Interviewer: The target is a predicted transcriptional regulator from Methanobacteriaceae, and the binder is a nanobody, numbered sequentially rather than by an antibody scheme.

Target: MKSECACPIDKAVVLFNKKWTIQLIRDMFFGKKQFKEFQEDKPDLSNKVLSQRLKELENNGLVEKKVLNTTPISSEYHLTEYGKKLNRVIYELAVFILDESDFVEYKDEEVKNQIKNNFKQALNI

Starting nanobody: EVQLVESGGGLVQTGGSLRLSCTASGSISSFIYMGWYRQVPGTQYELVAGITSGGSTRYEDSVKGRFTISRDNAKNTLYLQMNSLKPEDTGMYYCAGIDRRNSRFSWGQGTQVTVSS

Folding the sequences together gives this model.
């Protein structure tokens, strides 16, 4: 078997390097579970791409699919215990933008604090 | 998701008053923070006034004592009472909020305030 030396960041990038992957993980922390819920705020997210991203997340062990006995049949997508450990990664991405960028909507210190606290609650930090 | 719609802008003379309103398509109680931003021509957007869900208020220095922010959760409405208006208050005013359910920052389409000398 081929031995590879890799930076842990390189391995992390494989998990997150496609459009929508991080946003879907964020959405699951905030309680979204069903296919159409993930699309509500993402008009450019097609059914095909969403299916691919959810399958990738499943294959990587970050998400599990639960098929419900409903009429019609429905599915929920939940973070696994492994996937839940991404909470601090999601938080630090948000904090970097809140604290280090010049985006006008985040300049006010109270606005930053309100967003941080909301993330802490959703991420269970 | 929840849409924010501003109204109450218009043309007013220096020293006059306007009351801006912002209505929401859903419940504003879901916002952990709401505020009014403005863009004065040739400048960047700035937070003019903000209010927490608990009622604590905050104002940009140039509007303190002249502007009052308030919210009425029963009417799903955020207000900005603007008194003693000056020409430098001319700009587009935006209602904004941070949704507890997704931490999304949203703002509306804006309402124009023009203060003539």
């Amino acid at each position: 078997m081929k031995s590879e030396c890799a930076c842990p960041i390189d391995k992390a990038v494989v998990l997150f390097n496609k459009k929508w992957t991080i946003q879907l993980i964020r959405d699951m922390f905030f309680g979204k579970k069903q296919f159409k819920e993930f699309q509500e705020d993402k008009p450019d997210l097609s059914n095909k791409v969403l299916s691919q991203r959810l399958k990738e997340l499943e294959n990587n062990g970050l998400v599990e699919k639960k098929v419900l006995n409903t009429t019609p049949i429905s599915s929920e997508y939940h973070l696994t215990e492994y996937g839940k450990k991404l909470n601090r990664v999601i938080y630090e991405l948000a904090v970097f933008i809140l604290d280090e960028s010049d985006f006008v909507e985040y300049k006010d210190e109270e606005v930053k604090n309100q967003i941080k606290n909301n993330f802490k609650q959703a991420l269970n930090i | 998701e929840v849409q924010l719609v501003e109204s109450g802008g218009g043309l007013v003379q220096t020293g006059g008053s306007l009351r801006l309103s912002c209505t929401a398509s859903g419940s504003i109680s879901s916002f952990i923070y709401m505020g009014w931003y403005r863009q004065v021509p040739g400048t960047q957007y700035e937070l003019v006034a903000g209010i927490t869900s608990g009622g604590s208020t905050r104002y940009e220095d140039s509007v303190k004592g002249r502007f009052t922010i308030s919210r009425d959760n029963a009417k799903n409405t955020l207000y900005l009472q603007m008194n003693s208006l000056k020409p430098e208050d001319t700009g587009m005013y935006y209602c904004a909020g941070i949704d507890r359910r997704n931490s999304r920052f949203s703002w509306g389409q804006g309402t124009q305030v023009t203060v003539s000398s």

Where is the site?

Designer: It is mostly helical, covering parts of target V104 to F119 and R26 to K42. All structures and binding effects here are computed, not measured. Each mutant is compared with the parent, the best design so far.

Interviewer: What does I32->W + R58->Q do?

Designer: In CDR1, I32 rests against target Q114 and N118; in CDR2, R58 touches target E110 and salt-bridges D108. The mutant is predicted to bind far worse. No reliable pose emerges, so added bulk and lost charge are only possible causes.

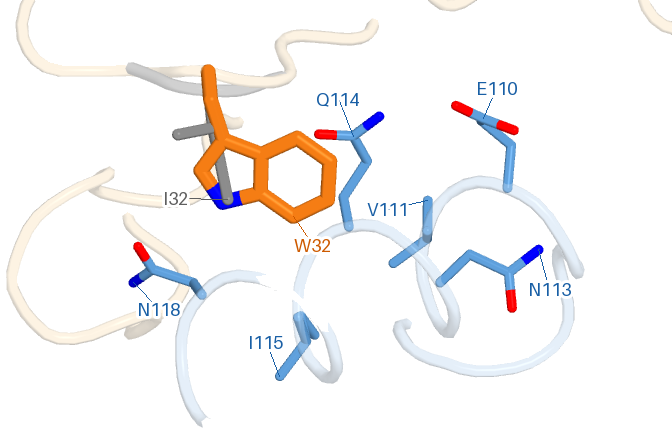
I32->W overlaid on the parent's pose near target Q114 and N118, with the old side chain gray, the new orange and the target blue. Throughout, dashed lines are the polar contacts of just the one model drawn; the text goes by what most predictions agree on, which may be fewer bonds.

Interviewer: And S103->Q + F105->H, in CDR3?

Designer: S103 hydrogen-bonds to target N118 and touches F119, while binder F105 lies against target E105. Predicted binding is far worse, with no dependable placement. Glutamine may be too long for the serine's space, though histidine could also be responsible.

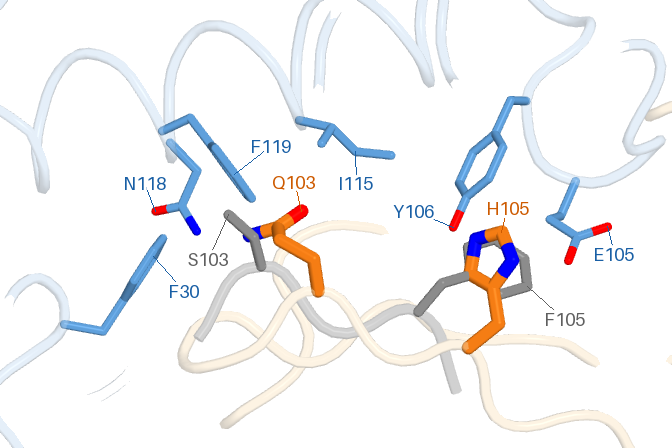
S103->Q + F105->H beside target E105, N118 and F119.

Interviewer: What about S56->R + R58->Y?

Designer: S56, in CDR2, has no steady contact, and R58 pairs with target D108. This mutant is predicted to bind better and becomes the parent. R56 takes over the salt bridge, and Y58 lies against target V104 and D108. The pose shifts, bringing binder I32 onto target V111 and binder Y33 onto target E105. The pair probably preserves charge pairing while adding aromatic packing.

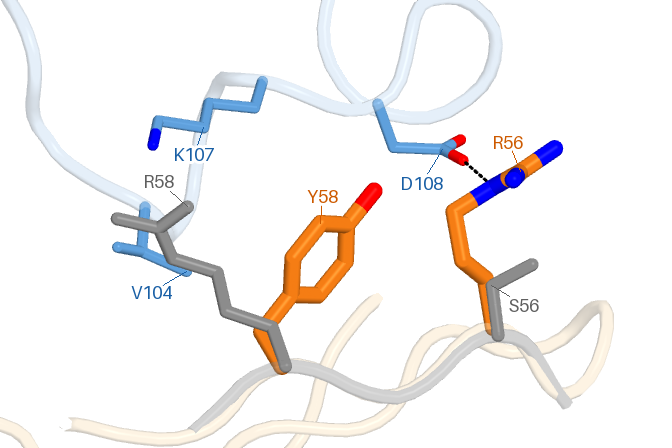
S56->R + R58->Y near target V104 and D108, with the old binder overlaid on the new pose.

Interviewer: How does Y58->F + R101->Q fare?

Designer: Y58 covers target V104 and D108, and R101 in CDR3 makes a backbone hydrogen bond to target N118. The prediction is far worse binding, without a trustworthy pose. The tyrosine hydroxyl or the arginine's charge may matter.

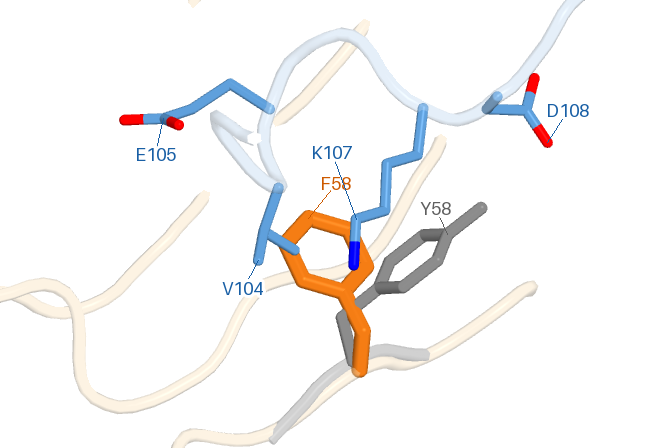
Y58->F overlaid on the parent's pose near target V104 and D108.

Interviewer: And Y33->F + R101->S?

Designer: Y33, in CDR1, contacts target E105 and V111, while R101 bonds to target N118. The pair is predicted to bind worse. F33 keeps both contacts, but S101 only grazes target F30 and N118, and binder I32 and Y37 lose some packing. The missing backbone bond is a plausible cause.

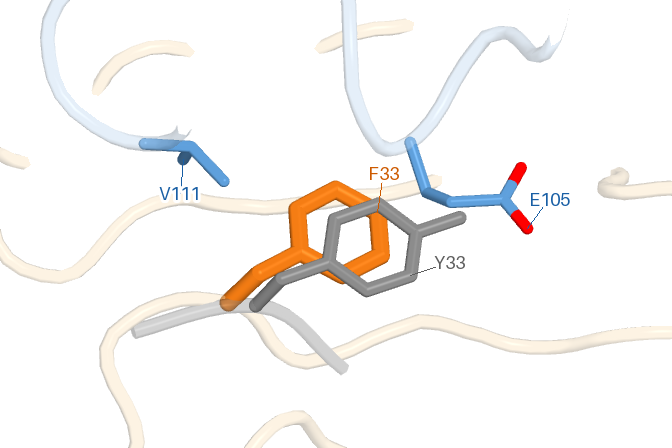
Y33->F beside target E105 and V111.

Interviewer: What happens with S53->M + Y58->W?

Designer: S53, in CDR2, skims target E110, and Y58 meets target V104 and D108. Modelled binding is far worse. M53 gains nothing, and W58 retains only target V104, suggesting that the larger ring fits poorly beside D108.

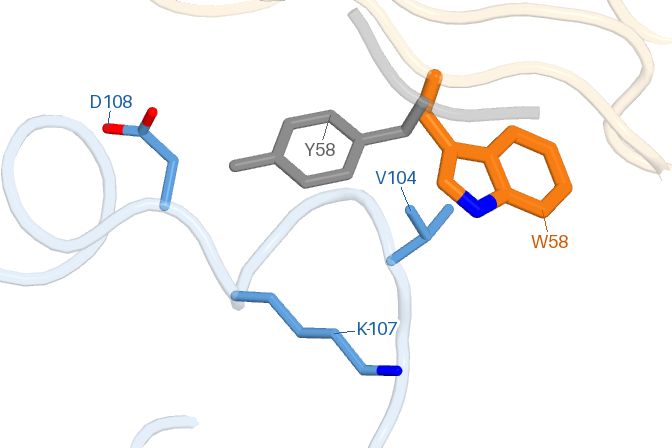
Y58->W beside target V104, K107 and D108.

Interviewer: And R56->K + Y58->S?

Designer: Both old residues engage target D108, with Y58 also on V104. The mutant is expected to bind worse. K56 just brushes target E110, S58 has no steady partner, and the pose shifts, restoring CDR1's starting contacts. The arginine and ring seem to hold the parent's orientation.

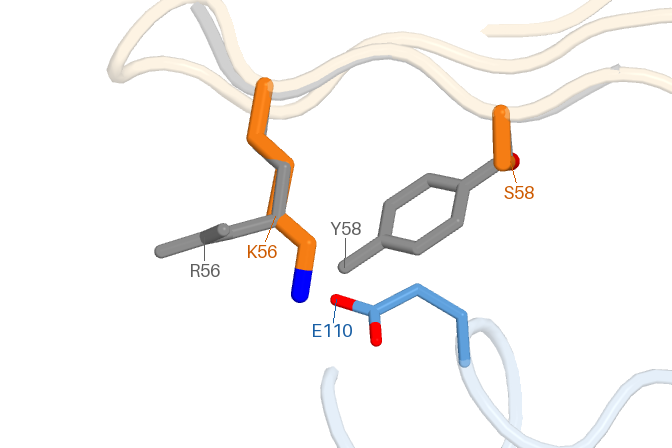
R56->K + Y58->S near target E110, with the old binder overlaid on the new pose.

Interviewer: What of N102->T + F105->Y?

Designer: In CDR3, N102 leans on target F30, and binder F105 on target E105. Predicted binding is better, so both substitutions carry forward. T102 only grazes target F30 and N118, but Y105 hydrogen-bonds to target E105 and Y106. Its added hydroxyl likely helps, although the two changes are not separated.

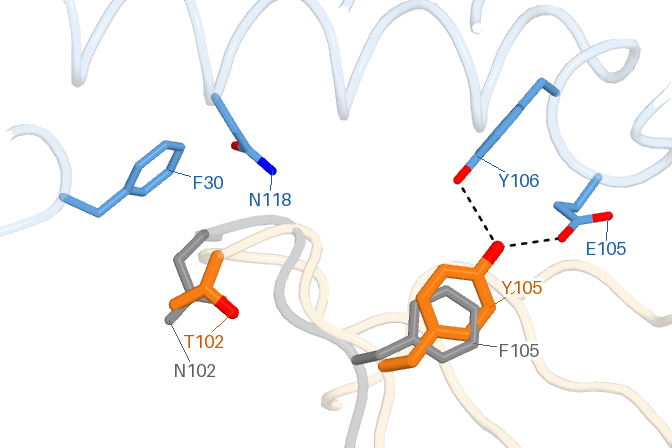
N102->T + F105->Y beside target F30, E105, Y106 and N118.

Interviewer: And R56->K + S103->Y?

Designer: R56 now salt-bridges target D108 and E110; S103 touches target I115 and bonds to N118. This one is predicted to bind far worse and has no reliable pose. Tyrosine may crowd the helix, and lysine may span two carboxylates less readily than arginine.

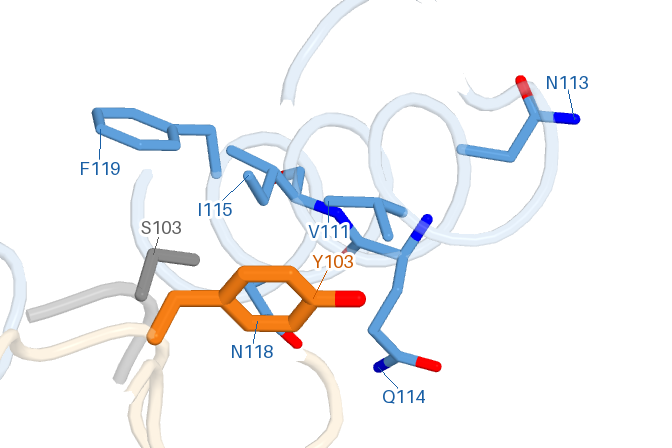
S103->Y overlaid on the parent's pose near target I115, N118 and F119.

Interviewer: How about T52->V + I98->T?

Designer: T52 in CDR2 contacts target D108 and V111, and I98 in CDR3 contacts target E105. Computed binding is far worse. V52 keeps its partners, but T98 leaves target E105 and scarcely reaches I115, while R56 loses target E110. Reduced nonpolar bulk at binder position 98 may loosen the interface.

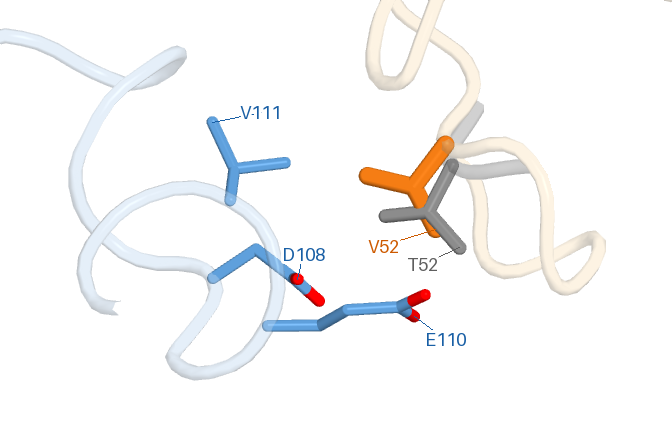
T52->V beside target D108, E110 and V111.

Interviewer: What does Y33->F + G54->S do?

Designer: Y33 sits against target E105 and V111, while G54 in CDR2 hardly reaches target E110. The mutant is predicted to bind better and becomes the parent. F33 keeps the ring's contacts and S54 hydrogen-bonds to target E110, though T52 loses target V111. Since Y33->F also appears in a poorer mutant, the serine's bond is the likelier benefit.

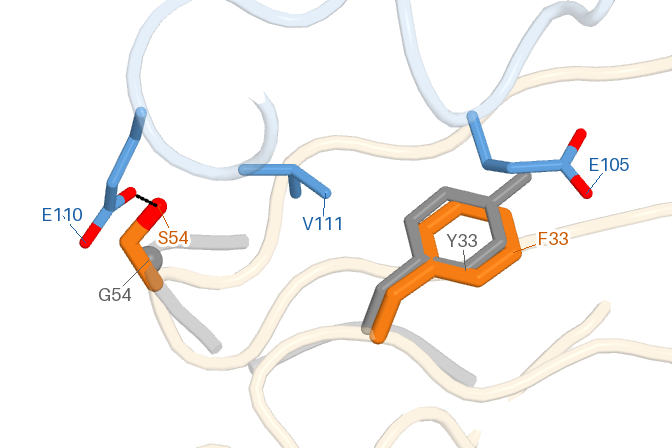
Y33->F + G54->S beside target E105, E110 and V111.

Interviewer: And Y58->W + I98->V?

Designer: Y58 touches target V104 and D108, now also hydrogen-bonding to the latter; I98 meets target E105. Far worse binding is predicted. W58 keeps only target V104, and V98 merely skims target I115. Both positions lose an acidic partner, which probably explains the drop.

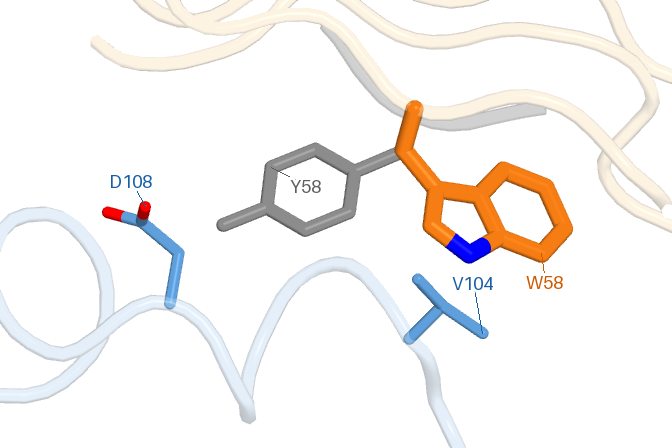
Y58->W beside target V104 and D108.

Interviewer: What about F33->N + T52->Y?

Designer: F33 covers target E105 and V111, and T52 touches target D108. The pair is predicted to bind far worse. N33 and Y52 hydrogen-bond to the target backbone at E105 and V104 respectively, but binder I32, S54 and R56 all lose target E110. The new bonds apparently cannot repay those losses and the missing phenyl ring.

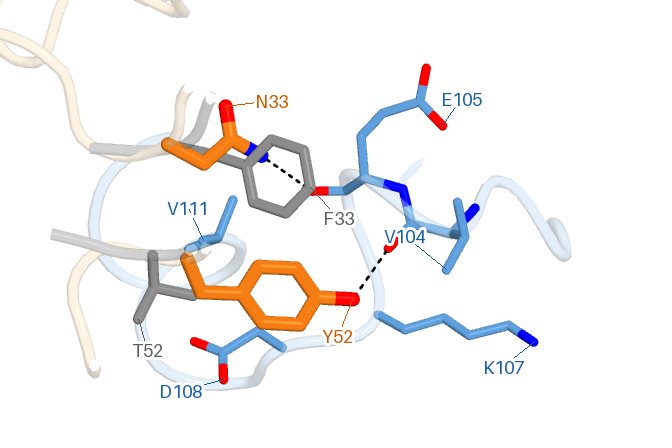
F33->N + T52->Y beside target V104, E105, D108 and V111.

Interviewer: And R101->N + R104->I?

Designer: R101 has its backbone bond to target N118. Binder R104 salt-bridges target D27 and D41, despite nearby positive R26, K32 and K42. Predicted binding is worse. N101 preserves the bond, whereas I104 has no steady contact, pointing to the lost salt bridges.

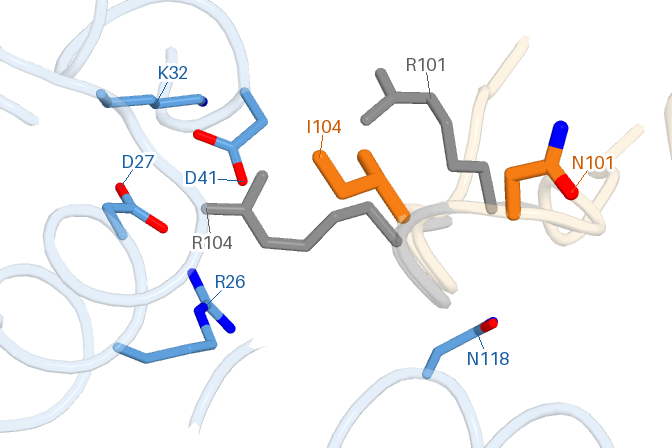
R101->N + R104->I beside target R26, D27, D41 and N118.

Interviewer: How does D99->Q + Y105->V fare?

Designer: D99, in CDR3, grazes target N118; Y105 bonds to target E105 and Y106 and rests against the latter. The mutant is modelled to bind far worse. Q99 remains marginal, V105 holds nothing steadily, and contacts with target E110 and V111 disappear elsewhere. Valine likely lacks the reach and polarity needed here.

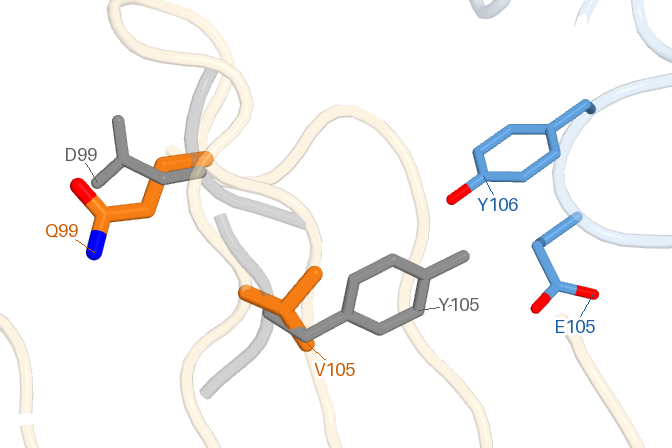
D99->Q + Y105->V with target E105 and Y106.

Interviewer: And T102->L + Y105->K?

Designer: T102 brushes target F30 and N118, while Y105 engages target E105 and Y106. The prediction is far worse binding. L102 stays peripheral, and K105 salt-bridges target E105 but loses Y106. Charge pairing seems a poor replacement for the ring and hydroxyl.

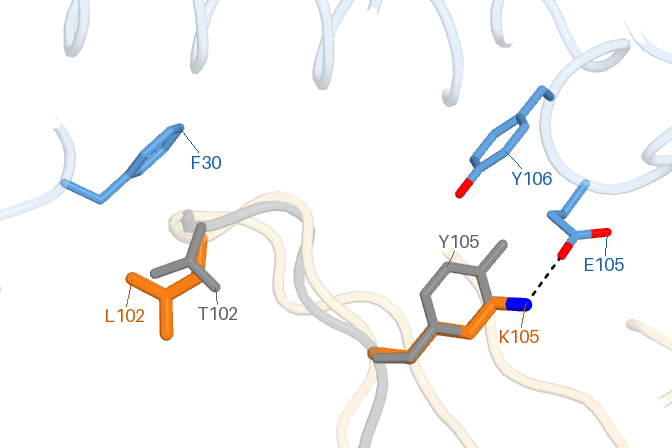
T102->L + Y105->K beside target F30, E105 and Y106.

Interviewer: Which design is best overall?

Designer: The one carrying Y33->F + G54->S + S56->R + R58->Y + N102->T + F105->Y. It is predicted to bind far better than the start, with a confidently modelled interface.

Its sequence is: EVQLVESGGGLVQTGGSLRLSCTASGSISSFIFMGWYRQVPGTQYELVAGITSSGRTYYEDSVKGRFTISRDNAKNTLYLQMNSLKPEDTGMYYCAGIDRRTSRYSWGQGTQVTVSS

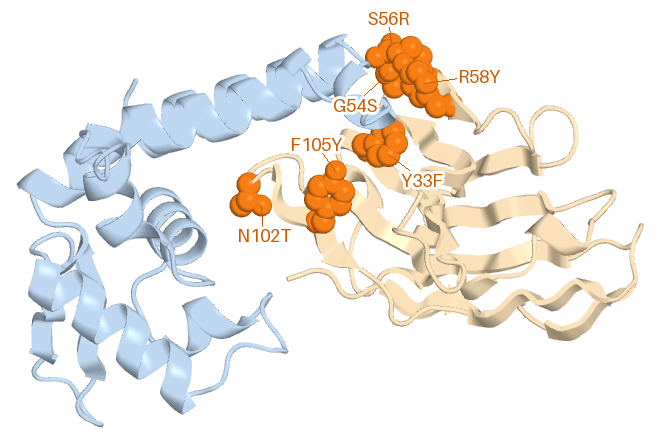
The final complex, with the target pale blue, the binder pale orange and side chains that differ from the start as orange spheres.

Interviewer: What does this target want from a binder?

Designer: The predictions favor serine at binder position 54 and arginine at 56 for the acidic target patch of D108 and E110. They favor tyrosines that both pack and hydrogen-bond: 58 against target V104 and D108, and 105 against target E105 and Y106. An aromatic ring at binder 33 and isoleucine at 98 cover target E105, a small serine at 103 meets target N118, and arginine at 104 pairs with target D27 and D41.

Because the substitutions come in pairs, individual preferences are inferences. Still, the predictions argue against enlarging binder positions 52 and 103, shrinking 98, putting lysine at 56, or replacing either tyrosine, even when the replacement offers a new salt bridge.